# Side chains at the interface of a nanobody and a DUF1330 protein

The starting nanobody (VHH) covers a helical surface of a DUF1330 domain-containing protein from Gammaproteobacteria. This surface combines a lysine and an arginine, a patch of aliphatic side chains, and two acidic residues. All structures and outcomes here are computed predictions, untested by experiment.

Target sequence: MAAYLLIQATIEDMAAFKRYTAVVPQLVQKYGGQYVVMESNHVLLEGKHKPGSVVLSTWPDEAAAQKFWQSDEYSAAKQLRHGSGKFHVMLLHSLGA

Starting nanobody: EVQLVESGGGLVQPGGSLTLSCAASGFTIDDYFMAWYRQAPGKKRELVAGITDDEQTFYADSVKGRFTISRDNAKNSVYLQMNSLRAEDTAVYYCAATDLRRENPEFVKTYWGQGTLVTVSS

Co-folded model of the target and the binder:
Amino acid sequence: MAAYLLIQATIEDMAAFKRYTAVVPQLVQKYGGQYVVMESNHVLLEGKHKPGSVVLSTWPDEAAAQKFWQSDEYSAAKQLRHGSGKFHVMLLHSLGA
Amino acid sequence: EVQLVESGGGLVQPGGSLTLSCAASGFTIDDYFMAWYRQAPGKKRELVAGITDDEQTFYADSVKGRFTISRDNAKNSVYLQMNSLRAEDTAVYYCAATDLRRENPEFVKTYWGQGTLVTVSS
């Protein structure tokens, strides 16, 4: 059953954030994920919530997404973005069985 | 013209050491994320080690504790010290440079070297 990681971010230091983005795509691929959305200028259709960056990745199942998220490699990569902005990260499940 | 040129690859016995070098020309590495990738036959290219413009480092779990990445901005060069080499470290190793200066979150210019072969065999 597919799972998703949704990241909403406000980037305050782009150079610090780019240190993270130089590493993480390889880790996503290594752990079986694929990017579906990488959006820095989404269209707001209703409401006032507008994070500066929205990233959505898909995973074969929740176990794969959790293995990536909890890995020592991702933890090390995540430290590279320390102080780069404010992040909200959600693990989501597909509607399927 | 932008170039990354790797050197230092070769044949080494298990448990041995090698130092890989990457010399950059046509740009200065000061504001770049510098990295080593490797690709073994039949496998995808994987990130082995990276070093930021302010010298924070990343290592793949498979090499942590055995490999050390460093940069020398004055010589416009990046190094990979490889110790305690194993047969599974056999691969073509590539130097890569990713520009950190751009404000736009669009990736990315990543420059690639031509690669240097490391063979770990008895």

Numbering is sequential along each chain and follows no antibody scheme. Residues belong to the binder unless assigned to the target.

At the outset, Phe33 in CDR1, Leu47 in the framework, and Gln56 and Phe58 in CDR2 cover the aliphatic patch. Asp53 and Asp54 in CDR2 form salt bridges with target Arg19, while Leu100 and Arg102 in CDR3 meet target Lys18. Each variant is compared with the parent sequence, meaning the best design so far.

## 1. p.Phe33Leu + p.Gln56Asp

This variant is predicted to bind far worse. In the parent sequence, Phe33 rests on target Ala22 and Val23, and Gln56 on target Leu80. The variant cannot be placed reliably on the target. Leucine offers less surface than a ring, and aspartate brings charge beside a nonpolar residue, so either could be responsible.

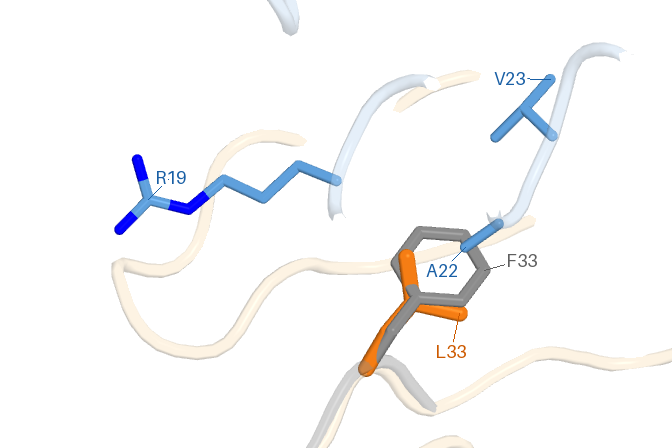
p.Phe33Leu is overlaid on the parent pose, with the old side chain gray, the new one orange, and target Arg19, Ala22 and Val23 blue. Throughout, dashed lines are the polar contacts of just the one model drawn; the text follows the consensus of the predictions, so the two can differ.

## 2. p.Phe33Tyr + p.Leu100Glu + p.Pro105Ser

By the score, this combination is far inferior, and it yields no dependable pose. Tyrosine adds a hydroxyl near target Ala22 and Val23. Glutamate might complement target Lys18 and Arg19, but it replaces a leucine that lies against both. Pro105 has no lasting contact, although it may shape CDR3. These effects cannot be separated.

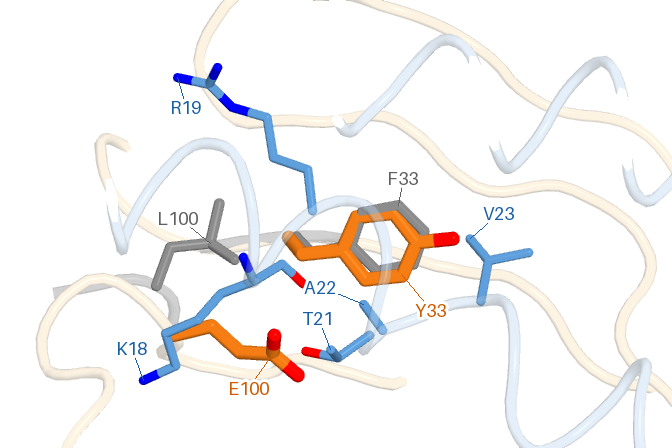
p.Phe33Tyr + p.Leu100Glu are superimposed on the parent pose near target Lys18, Arg19, Ala22 and Val23.

## 3. p.Phe33Ile + p.Phe107Trp

Predicted binding is much worse, and the binder's placement becomes uncertain. Branched isoleucine may cover target Ala22 and Val23 less well than a flat ring. In CDR3, Phe107 only grazes target Thr21, and the bulkier tryptophan could disturb that loop.

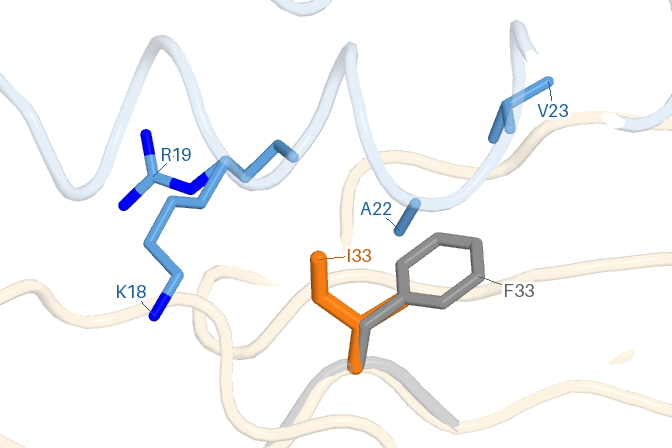
p.Phe33Ile is laid onto the parent pose beside target Ala22 and Val23.

## 4. p.Phe58Ser + p.Phe107His

This pair is far inferior by the score. Phe58 spans target Val23, Leu27, Glu73 and Ala76, a surface that small, polar serine could hardly cover. That loss plausibly explains why no convincing complex emerges, though histidine at the peripheral position 107 may contribute.

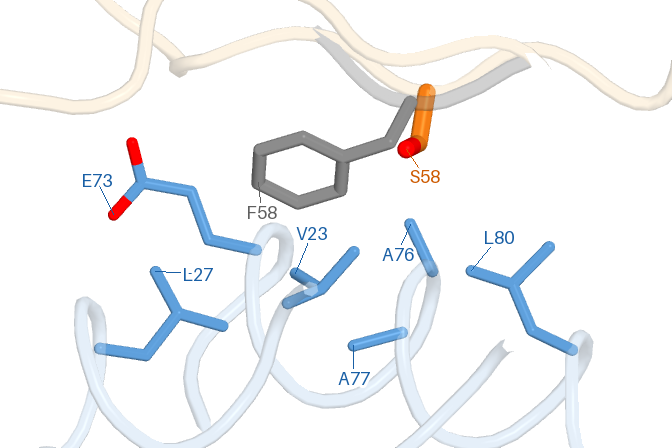
p.Phe58Ser appears on the parent pose among target Val23, Leu27, Glu73 and Ala76.

## 5. p.Asp54Trp + p.Gln56Leu + p.Phe58Thr

The variant is predicted to bind much worse. Tryptophan cannot reproduce the salt bridge from Asp54 to target Arg19, and threonine lacks the reach of Phe58. Leucine seems chemically reasonable beside target Leu80, but with companion substitutions and no trustworthy pose, its effect is unknown.

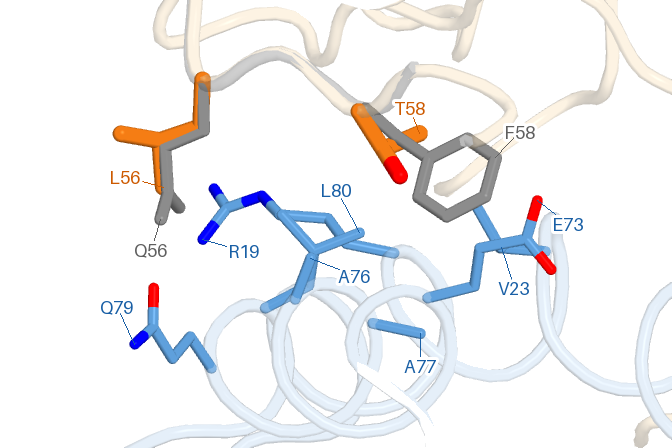
p.Gln56Leu + p.Phe58Thr are overlaid on the parent pose near target Val23, Ala76 and Leu80.

## 6. p.Phe58Ile + p.Leu100Lys

The result is far inferior by the score, with no reliable binding geometry. Isoleucine keeps position 58 hydrophobic but gives up the broad ring facing the target helices. Lysine introduces positive charge where Leu100 meets target Lys18 and Arg19. Poor shape and repulsion are both plausible causes.

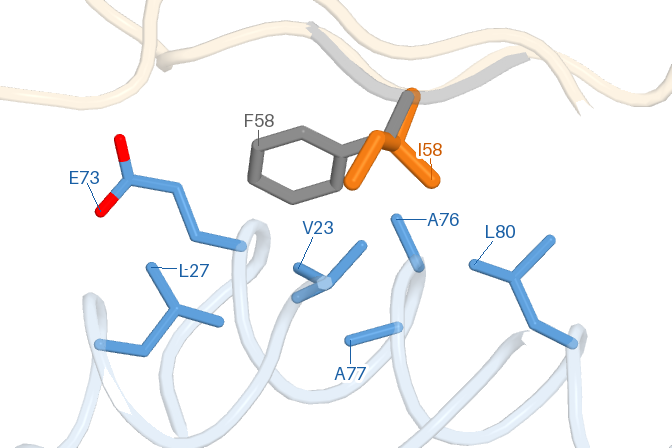
p.Phe58Ile is set on the parent pose beside target Val23, Leu27, Glu73 and Ala76.

## 7. p.Glu106Phe

This variant is predicted to bind better and becomes the parent sequence. Glu106 in CDR3 has no consistent partner, whereas phenylalanine nestles against target Phe17, Met38, Glu39, Ser40, Ser53 and Val55. Neighbouring Pro105 also gains contact with target Phe17.

The interface now extends from the target's helices onto its strands. A ring probably suits this partly hydrophobic site because it buries nonpolar surface, while glutamate would have to shed water and approach the like charge of target Glu39.

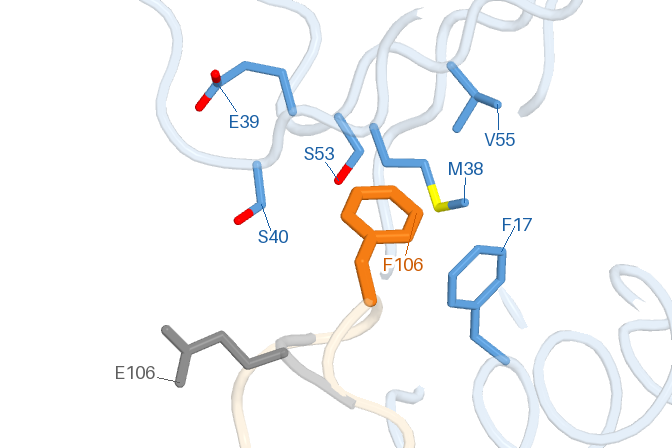
p.Glu106Phe is shown with target Phe17, Met38, Glu39, Ser40, Ser53 and Val55.

## 8. p.Gln56Val

This substitution is far inferior by the score. Valine touches target Leu80, just as glutamine does. Elsewhere, Phe58 shifts its packing from target Glu73 to target Ala76, and Asn104 gains a hydrogen bond to target Ser40. These modest changes do not explain so large a decline.

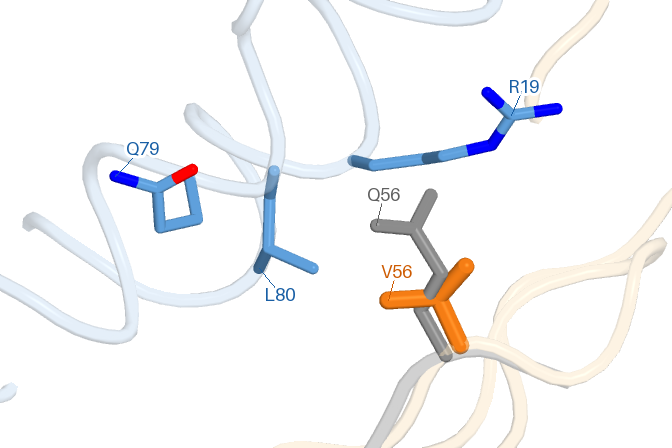
p.Gln56Val is shown near target Arg19, Gln79 and Leu80.

## 9. p.Tyr59Trp + p.Arg102Asn + p.Phe106Val

Much worse binding is predicted, and the complex is poorly defined. In the parent sequence, Tyr59 in CDR2 merely brushes target Glu73, and Arg102 now only skims target Met14 and Lys18. Phe106 is far more engaged, so shrinking it to valine is the likeliest cause, although it is not tested alone.

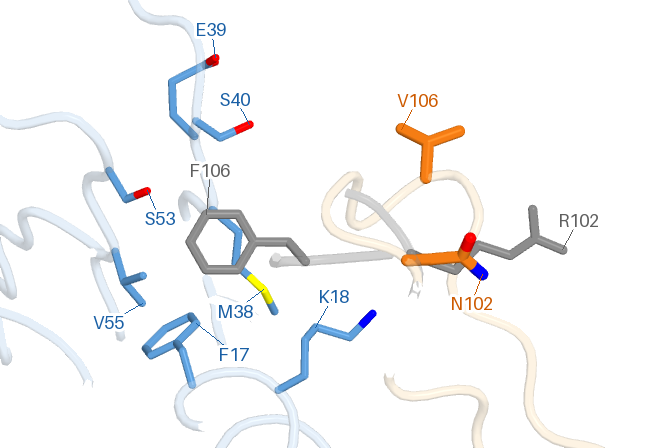
p.Arg102Asn + p.Phe106Val are superimposed on the parent pose with target Phe17, Lys18, Met38 and Val55.

## 10. p.Leu100Arg

With this one substitution, the nanobody is predicted to bind far worse. Leucine lies against target Lys18 and Arg19, whose side chains have hydrocarbon stems and positive tips. Arginine probably suffers repulsion there, though the pose is too uncertain to assign new contacts.

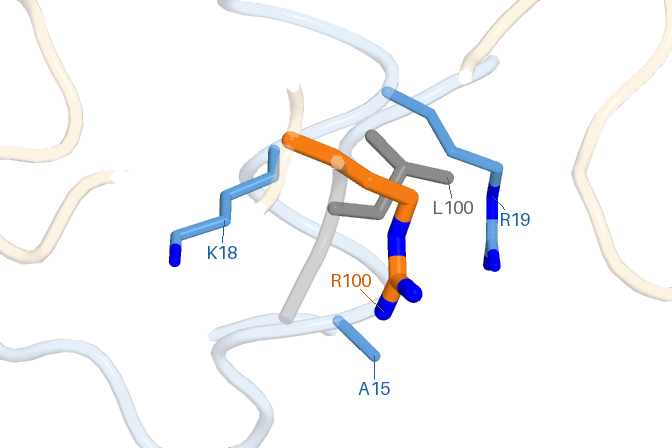
p.Leu100Arg is shown beside target Ala15, Lys18 and Arg19.

## 11. p.Phe33Glu + p.Asp54Ile + p.Phe106Ile

By the score, the variant is greatly inferior, and no credible pose results. Glutamate brings charge to nonpolar target Ala22 and Val23, Ile54 cannot form a salt bridge with target Arg19, and Ile106 offers no ring to target Phe17 and Met38. Any of these could be costly.

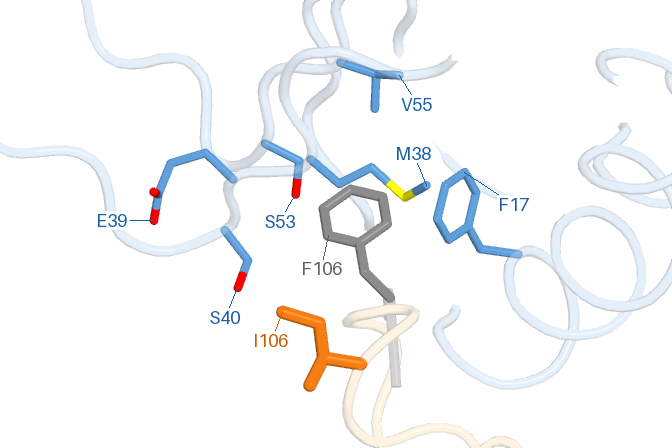
p.Phe106Ile is laid onto the parent pose among target Phe17, Met38 and Val55.

## 12. p.Asp53Tyr + p.Phe106His

This pair is predicted to bind far worse, leaving the binder's position unresolved. Tyrosine removes the charge that pairs Asp53 with target Arg19. Histidine retains a ring at position 106, but a smaller, more polar one that may suit target Phe17, Met38 and Val55 less well.

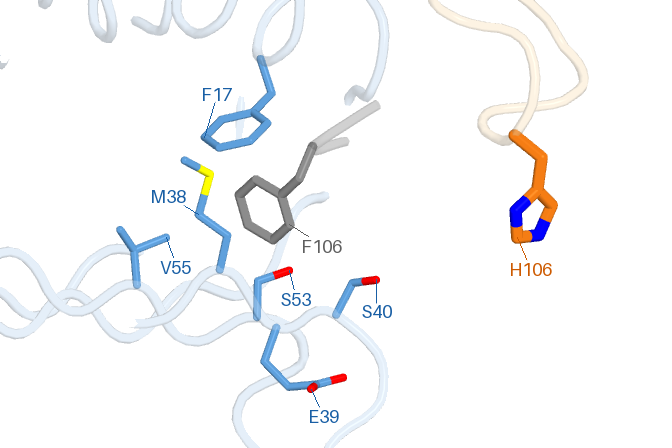
p.Phe106His appears on the parent pose with target Phe17, Met38, Ser53 and Val55.

## 13. p.Glu55Gly + p.Arg102Glu

The variant is superior by the score, and both substitutions enter the parent sequence. Glu102 settles against target Lys18, which arginine only skims. No salt bridge appears, so relief of positive-charge repulsion is a reasonable interpretation. Position 55 in CDR2 has no persistent contact before or after, but glycine could help by allowing other backbone conformations.

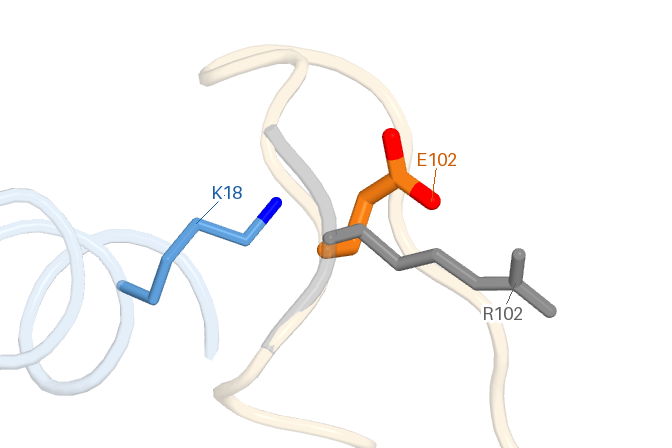
p.Arg102Glu is shown next to target Lys18.

## 14. p.Gln56Arg + p.Phe58Ile

Predicted binding is far worse. Arg56 still touches target Leu80 but places positive charge near target Arg19, which loses its salt bridge with binder Asp54. Ile58 keeps target Val23 and exchanges target Leu27 and Glu73 for target Ala76 and Ala77. Both repulsion and repacking may hurt, and a new contact between Val108 and target Thr21 does not compensate.

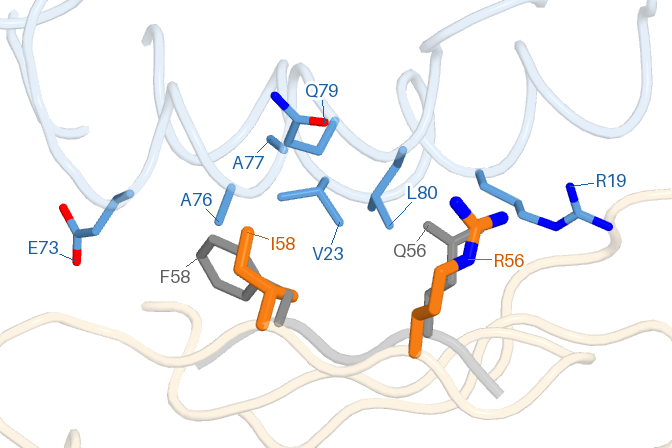
p.Gln56Arg + p.Phe58Ile are shown with target Arg19, Val23, Ala76, Ala77 and Leu80.

## 15. p.Glu102Gln + p.Asn104Asp + p.Val108Leu

This CDR3 variant is predicted to bind better, and all three substitutions are carried forward. Val108 hardly reaches target Lys18 and Thr21, whereas the longer leucine rests on target Lys18 and Ala22. Gln102 makes a backbone hydrogen bond with target Lys18. Position 104 loses such a bond and, as aspartate, only grazes target Ser40.

Nearby, backbone hydrogen bonds now link Leu100 to target Lys18 and Pro105 to target Thr21, although some packing is lost, including that of Leu100 on target Arg19. The loop may sit more snugly overall, but no single substitution can take the credit.

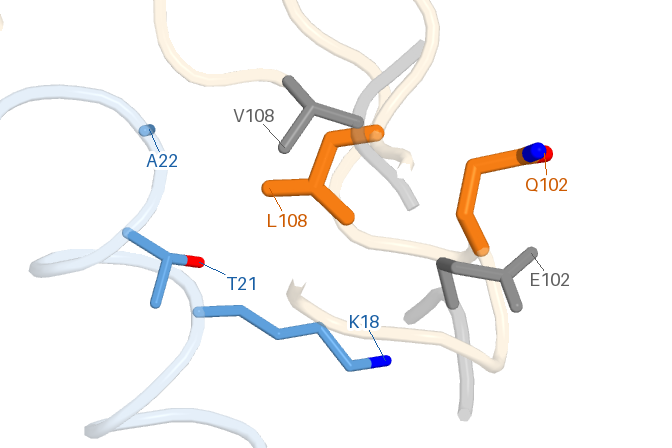
p.Glu102Gln + p.Val108Leu are shown beside target Lys18, Thr21 and Ala22.

## 16. p.Tyr59His

The variant is about level by the score, and the parent sequence is retained. Tyrosine has only a glancing contact with target Glu73, and histidine has no stable one, suggesting that this side chain contributes little to the interface.

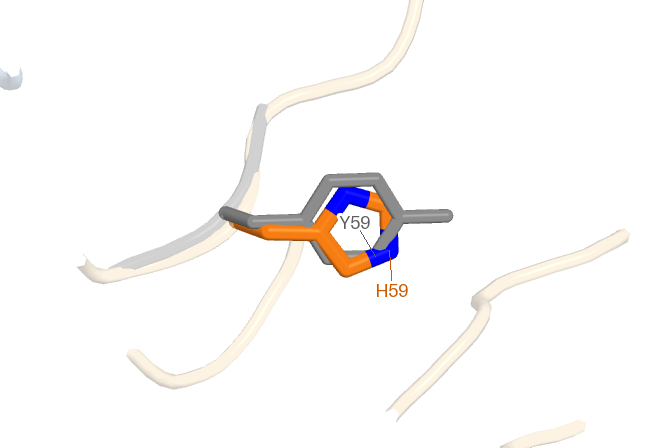
p.Tyr59His is shown with no target residue close enough to draw.

## 17. p.Phe33Ile

This variant is predicted to bind much worse and is not kept. Isoleucine retains target Ala22 and picks up target Arg19 but loses target Val23, while framework Tyr37 gains contact with target Gln26. Here the substitution from variant 3 stands alone, and it suggests that hydrophobicity is insufficient without the ring's shape and reach.

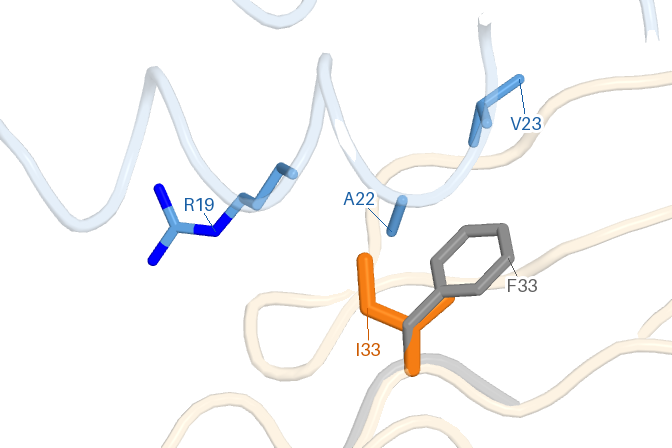
p.Phe33Ile is shown with target Arg19, Ala22 and Val23.

## What this target wants from a binder

Variant 15 is the best overall and is predicted to bind far better than the start. It carries p.Glu55Gly + p.Arg102Gln + p.Asn104Asp + p.Glu106Phe + p.Val108Leu.

Final nanobody: EVQLVESGGGLVQPGGSLTLSCAASGFTIDDYFMAWYRQAPGKKRELVAGITDDGQTFYADSVKGRFTISRDNAKNSVYLQMNSLRAEDTAVYYCAATDLRQEDPFFLKTYWGQGTLVTVSS

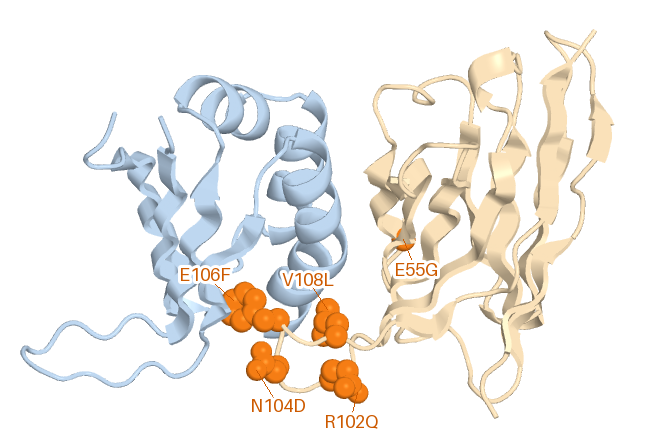
The final complex shows the target in pale blue, the binder in pale orange, and side chains that differ from the start as orange spheres.

The predictions favor three aromatic anchors: Phe33 on target Ala22 and Val23, Phe58 across target Val23, Leu27, Glu73 and Ala76, and Phe106 against target Phe17, Met38 and Val55. Single substitutions support Phe33 and Phe106, while the case for Phe58 rests on its contacts and on combined changes.

Around the target's basic residues, the models prefer acidic or neutral partners. Asp53 and Asp54 pair with target Arg19, while Leu100, Gln102 and Leu108 engage target Lys18 through packing or backbone hydrogen bonds. Beside target Leu80, glutamine is favored over valine at position 56, for reasons the contacts leave unclear.

The predictions argue against adding positive charge near target Lys18 and Arg19, and against smaller or more polar replacements for the anchors. Removing either CDR2 aspartate also looks risky, although neither is changed in isolation.